# Mutating a minibinder against a DUF1330 domain-containing protein

A tyrosine sits on a strand of the target, the DUF1330 domain-containing protein from Nocardioides sp. cx-173, where the sheet and a neighbouring helical stretch form a largely nonpolar site. A 73-residue minibinder was modelled against it. Each change in binding below was predicted by computation, as was each structure, and none was confirmed by measurement.

Target sequence: MARGYVIAHYQAVHDPQGMEQYAKAAMPVLAEHGGRVIVAETAASVVEGDAWTSAQLVVIEFDSVDAARTWYDSPGYQAARAFRQASAECEVMIVSGFEPPQASKVFRSPGRPC

Starting binder: GERIEKFAESYVEIALEIVGDPEYADEIEAFKQEVTAEALEKHGDDDNFGFYLFAAFLRLVQRLLEKKKAEQQ

Computed backbone of the complex, before any changes:
Amino acid sequence: MARGYVIAHYQAVHDPQGMEQYAKAAMPVLAEHGGRVIVAETAASVVEGDAWTSAQLVVIEFDSVDAARTWYDSPGYQAARAFRQASAECEVMIVSGFEPPQASKVFRSPGRPC
Amino acid sequence: GERIEKFAESYVEIALEIVGDPEYADEIEAFKQEVTAEALEKHGDDDNFGFYLFAAFLRLVQRLLEKKKAEQQ
Repeated sequence: MARGYVIAHYQAVHDPQGMEQYAKAAMPVLAEHGGRVIVAETAASVVEGDAWTSAQLVVIEFDSVDAARTWYDSPGYQAARAFRQASAECEVMIVSGFEPPQASKVFRSPGRPC
Repeated sequence: GERIEKFAESYVEIALEIVGDPEYADEIEAFKQEVTAEALEKHGDDDNFGFYLFAAFLRLVQRLLEKKKAEQQ
């Protein structure tokens, strides 16, 4: 099953106190849904492009896109989301990773998936 | 400044509550000192310290939750 990824690009945080309230409310819900923070970057190296208004990025990994969407839509996360929306300018998307190759008996070479 | 230190203290309290295991308390307090010093160096008085502290908090809590999970196995 392809993993799901939530990508949050933070243009600005205007209210540090509201972000703390968000963190307090959102992190337990994230853990309950199996979300794993795999990137929390404050100064990404922007190597190309003029549309990056900030270099601040969070990436959260889930077992599937459906799991990520269930988390995003959950009552617990939606309550926490209000703090983030009041405190920060942020764009969020959910994307799919690659479907893992189905193990093939025909090509059991010493394997290097991907 | 004083604002960075205040918010770093607040994030420590939140992390202690979420991780829920006093054996990590010393690690969380050590992290506070490190992140406060880094935030003061990088952000000083600018308003961008808020995301810096939030991101540092996310990295800490995620690491500690994974560590705790591994110890249960």

Binder helix 3 placed F51 and F54 against that tyrosine, target Y10, while helix 1 ran along the target from P16 to P28. Each round mutated the best design so far, which I'll call the reference. Residues belong to the binder unless labelled as the target's.

## The aromatic patch and its flanks

Round 1 tried F7W/F54Y/A55G, which per the model probably lowered affinity a great deal. F54 had nestled among target Y10, M19, Y22 and A23, whereas Y54 met target A23 and M27, perhaps because a hydroxyl is costly to bury. W7 kept only target P16, and G55 lacked the methyl that had rested on target A40. Any of these could have contributed.

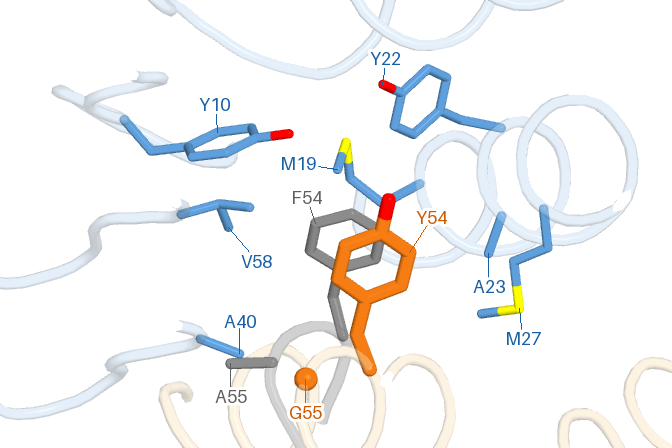
F54Y/A55G near target Y10, M19, Y22 and A40, with old side chains gray, new ones orange and target residues blue. Each close-up shows one of several predicted models, with close polar atoms joined by dashes; the description keeps to bonds found in a majority of the models.

Round 2, F51I, was a large predicted regression from the reference. Isoleucine still reached target Y10, V13 and Q56 but gave up target T42 and V58, and F54 came away from target Y10. Since this mutation came alone, it suggests that hydrophobicity was insufficient here without the ring's reach and flat shape.

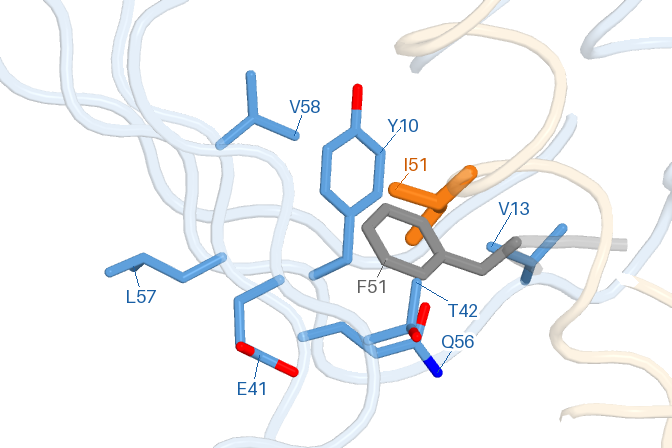
F51I among target Y10, V13, T42, Q56 and V58.

Round 3 brought F7Y/F51W/F54L, and computed affinity worsened sharply. The binder shifted, with W51 meeting target M19 and Y22, formerly partners of F54, and L54 lying against target A23 and M27. Y7 retained only target E20. The larger indole may have competed for its neighbour's space, though its effect wasn't isolated.

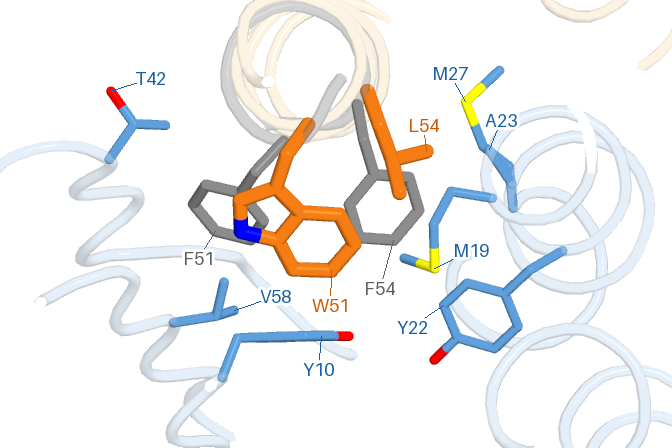
F51W/F54L near target Y10, M19, Y22 and M27, with the old binder laid onto the new pose.

In round 4, Y11M/I14P/Q62H left predicted affinity greatly diminished versus the reference. Q62 had hydrogen-bonded to the backbone of target V37; in the shifted pose, H62 bonded to that of target G35. Positions 11 and 14 both left target E20, and F54 lost target Y10. Proline, having no backbone NH, may also have distorted helix 1.

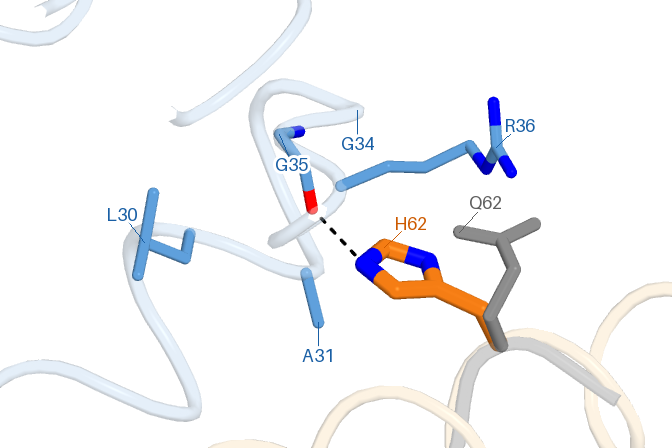
Q62H beside target G35 and R36, with the old binder superposed on the new pose.

## The rim of the interface

The round 5 binder, with D46E/D47E/Y52F, was predicted to outbind the reference and replaced it. Neither loop glutamate made steady contact, although D47 had grazed target V13. F52 leaned on target T42 just as tyrosine had. Shedding a hydroxyl might make the ring easier to bury, but the contacts don't explain the gain or assign it to one mutation.

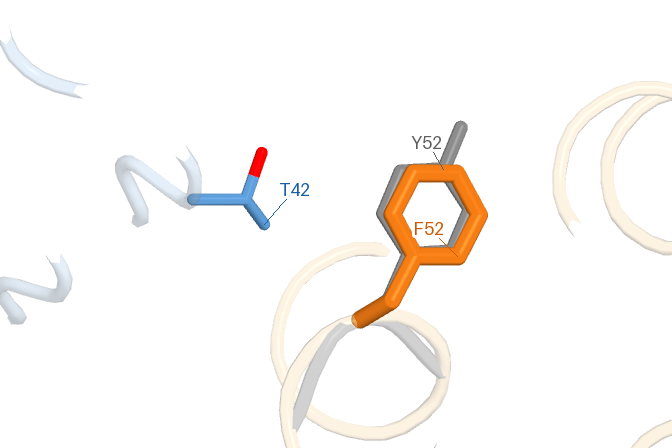
Y52F beside target T42.

Round 6 added R3Y/I14Q/E66D, which the model suggested lowered affinity. I14 had lain against target E20 and K24, and Q14 hydrogen-bonded to their backbones, while D66 formed a salt bridge with target R36. Y3 had no stable partner, and I18 lost target P28. Exposed polar groups already interact well with water, so the new bonds may have earned little.

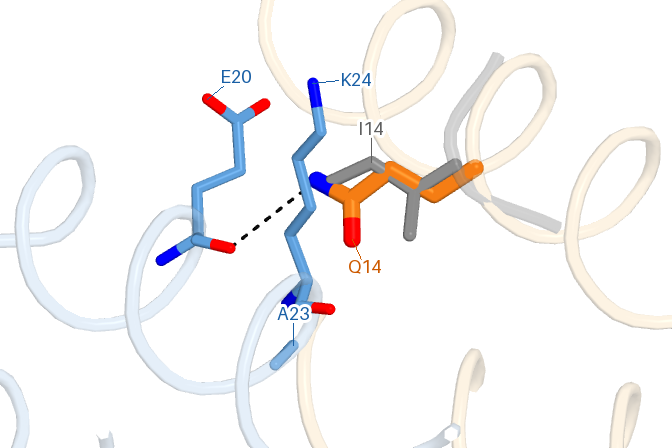
I14Q near target E20, A23 and K24.

## The face against the sheet

Round 7, F7A/Y11F/F51L, came out as a steep regression in predicted binding. L51 held target T42 and V58 but let go of target Y10, V13 and Q56, the reverse of isoleucine. The pose moved, A7 only brushed target E20, and F11 settled on target A23 and M27. Neither aliphatic replacement at 51 spanned the whole patch, though here the helix 1 mutations may share the blame.

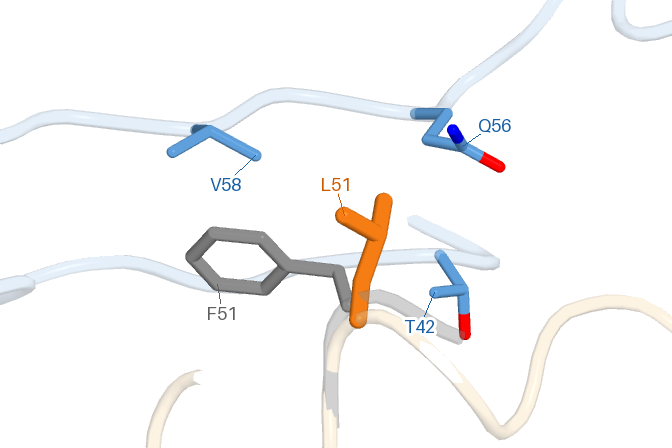
F51L near target T42, Q56 and V58, with the old binder overlaid on the new pose.

Round 8 tested F51R alone, and modelled affinity worsened. Arginine lay along target A12, V13 and Q56 and hydrogen-bonded to target S54 and Q56, but abandoned target Y10, T42 and V58. F49 and F52 lost their contacts too. The new bonds apparently did not repay the lost aromatic packing.

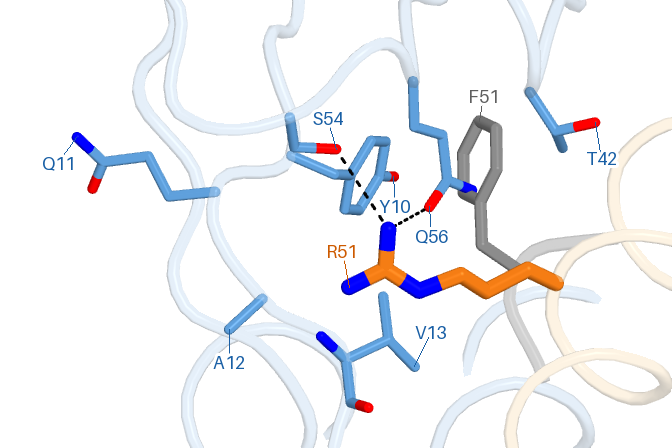
F51R among target Y10, A12, V13, S54 and Q56.

## Along helix 1

With L16A in round 9, predicted affinity improved over the reference, and the mutation was carried forward. Neither leucine nor alanine touched the target steadily, so the contacts offer no explanation. Alanine favors helices and would reduce any exposed greasy surface, making an effect on the binder's own fold plausible.

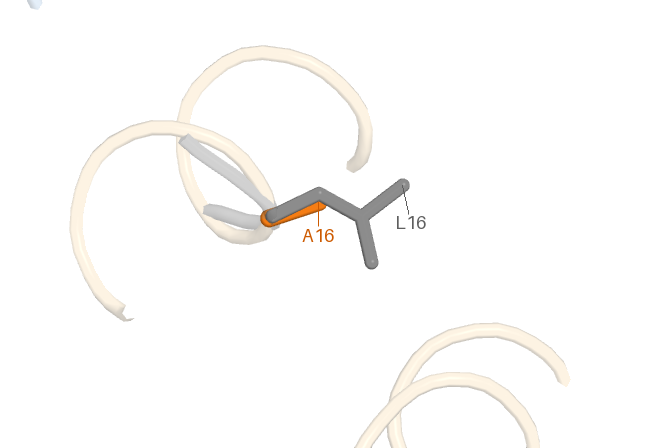
L16A on the binder, with no target residue close enough to draw.

The round 10 binder, with I18V, roughly matched the reference in predicted affinity and was not kept. Valine still reached target M27 and P28 despite being a carbon shorter, which probably explains the tolerance. Nearby, I14 picked up target A23 as F57 released it.

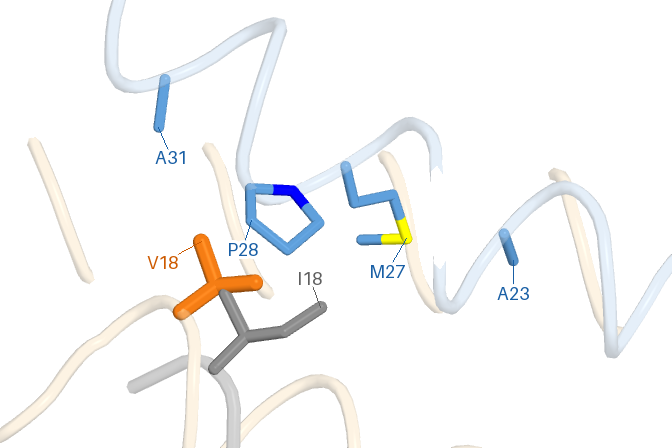
I18V near target M27 and P28.

## Around target V13 and P16

Round 11 tried G1S/F7Y/F51Q, which per the model probably weakened binding. S1 stayed clear of the target, and Y7 preserved the contacts with target P16, Q17 and E20. Q51 kept only target V13 and Q56, while F49, F52 and R59 lost packing. That points toward position 51 without proving it responsible.

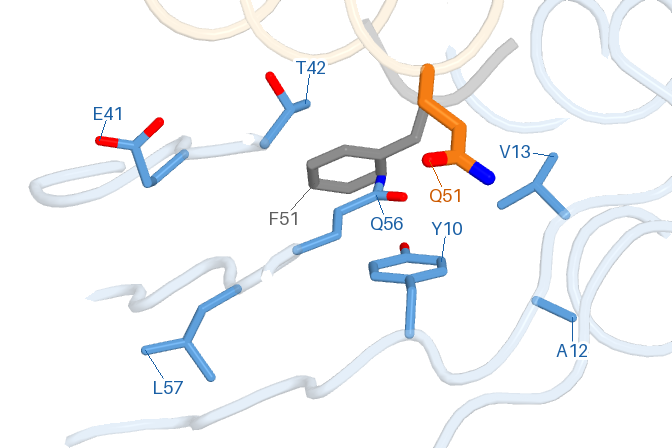
F51Q among target Y10, V13, T42 and Q56.

Round 12 repeated F51R, now alongside A16, and was again a predicted regression. Arginine made the same hydrogen bonds to target S54 and Q56 and again missed target Y10, T42 and V58. The preference for phenylalanine thus held in both backgrounds.

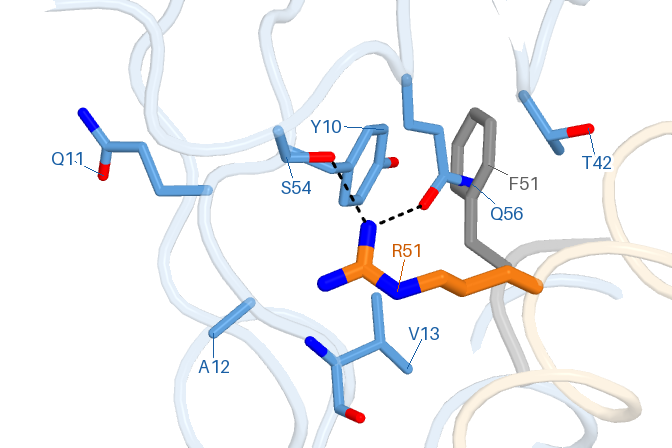
F51R beside target Y10, V13, T42, S54 and Q56.

## Where both helices meet the target's helical stretch

In round 13, F49M/V61Y/E66Q left computed affinity below the reference. Y61 added a hydrogen bond to the backbone of target M27, but I18 lost that residue, possibly crowded out by the ring. M49 only skimmed target P16, where phenylalanine had rested, and Q66 dropped a faint contact with target R36.

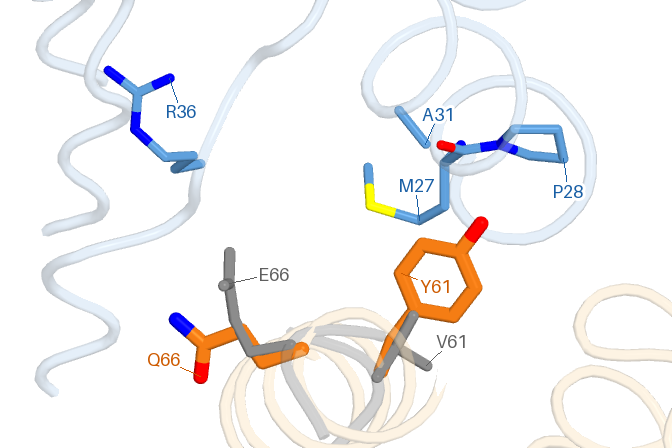
V61Y/E66Q near target M27, P28, A31 and R36.

The round 14 binder, with R3Y/F7W/F57D, was predicted to underperform the reference badly. F57 had covered target A23 and M27, whereas aspartate hardly reached the former. A short, charged side chain seems poorly suited to that nonpolar surface. However, W7 also lost target Q17, and Y3 made no lasting contact, so the cause may be shared.

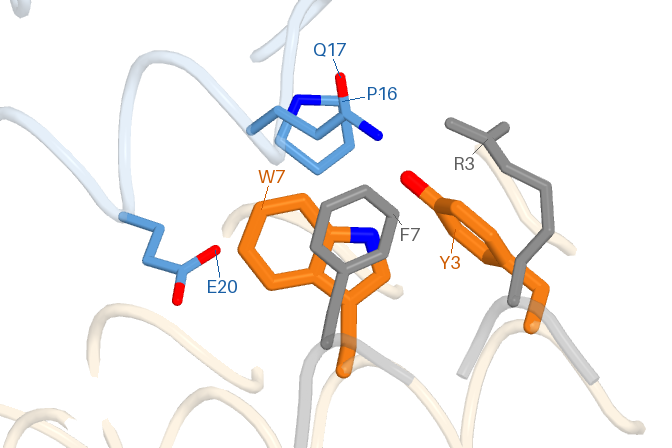
F7W/R3Y near target P16, Q17 and E20.

Round 15 introduced Y11S/G50Y/F54I, which the model indicated cut affinity severely. Y50 occupied target M19, E20 and A23, while I54 sat on target A23 and M27, away from target Y10. S11 scarcely met the target, and in the altered pose S10 lost its hydrogen bond to target E20. Glycine at 50 may have been leaving room for F54 to seat.

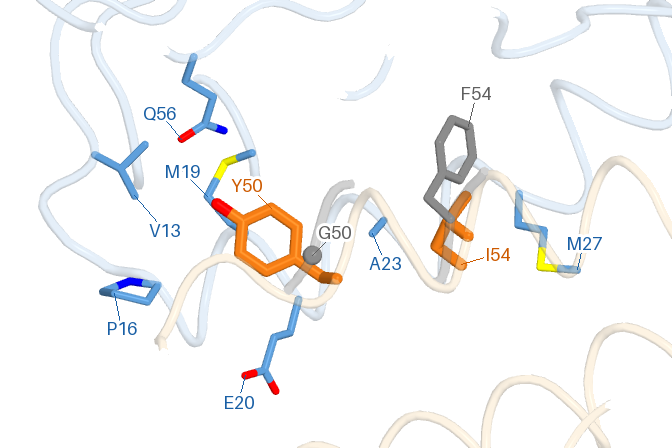
F54I/G50Y near target M19, E20, A23 and M27, with the old binder laid onto the new pose.

Round 16, R3A/F49M/F57E, was a major regression in computed affinity. A3 gave up only a glancing contact with target P16, which M49 still touched. E57 kept target M27 but lost target A23. As in round 14, placing a carboxylate against nonpolar residues is a likely cost, though neither acid was tested alone.

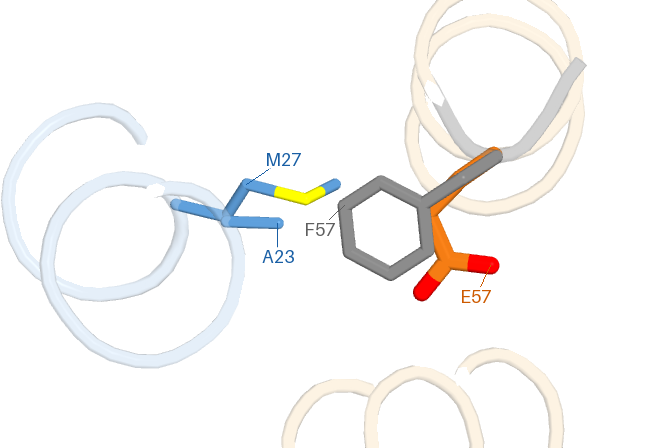
F57E beside target A23 and M27.

## Helix 3 along the strands

Round 17 brought F7I/L58A/L65P, and predicted affinity fell steeply. A58 could not fill leucine's place against target A40 and V58, I7 merely grazed target E20, and P65 may have disrupted helix 3. The binder repositioned, separating F51 from target V13 and F54 from target Y10.

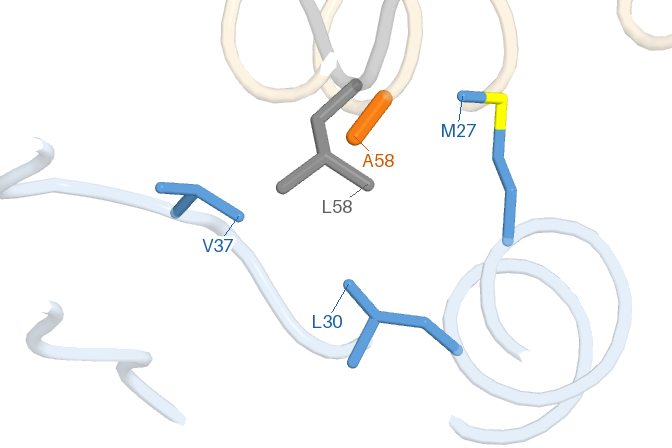
L58A near target M27, L30 and V37, with the old binder superposed on the new pose.

With R3M/F51H/F52H in round 18, modelled affinity was much diminished versus the reference. H51 hydrogen-bonded to target Q56 but lost target Y10, T42 and V58. H52 traded packing against target T42 for a hydrogen bond, and M3 found no steady partner. Smaller, more polar rings apparently could not stand in for the phenylalanine pair.

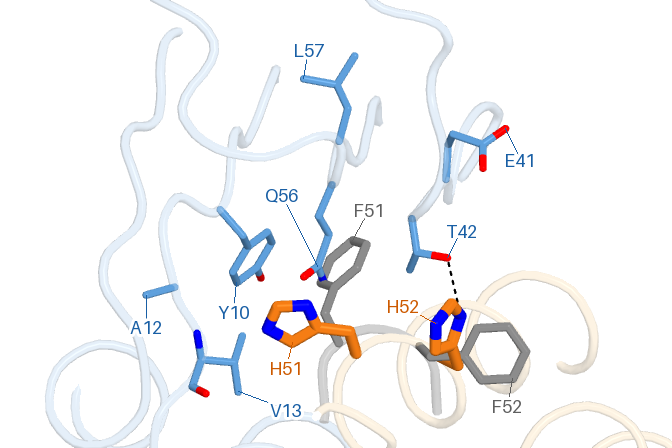
F51H/F52H among target Y10, V13, T42 and Q56.

## The whole interface

The best design overall came from round 9. It carried L16A/D46E/D47E/Y52F and was predicted to bind better than the start, with a confidently modelled interface.

Final binder: GERIEKFAESYVEIAAEIVGDPEYADEIEAFKQEVTAEALEKHGDEENFGFFLFAAFLRLVQRLLEKKKAEQQ

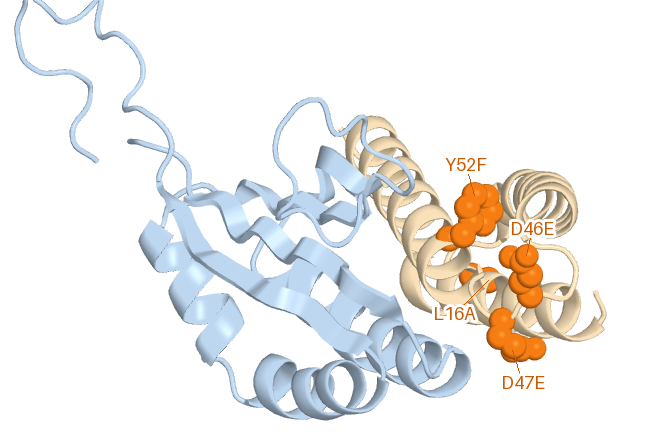
The final complex, with the target pale blue, the binder pale orange and the side chains of L16A/D46E/D47E/Y52F as orange spheres.

The predictions favor a hydrophobic helix 3 face built on phenylalanines. F51 spans target Y10, V13, T42, Q56 and V58, and has the firmest support because single mutations tested it. F54 fits among target Y10, M19, Y22 and A23, F57 covers target A23 and M27, and L58 meets the sheet, although the evidence for these came from combined mutations. Around them, the favored design keeps small residues at 50 and 55, phenylalanines at 49 and 52, and R59 and Q62 bonded to the target's backbone. On helix 1 it retains F7, Y11 and I14, while position 18 accepts isoleucine or valine.

The same predictions argue against acids at 57, prolines within the helices, and trading nonpolar packing for extra hydrogen bonds. They favor preserving the aromatic core and exploring the rim and noncontacting positions, where the computed gains arose.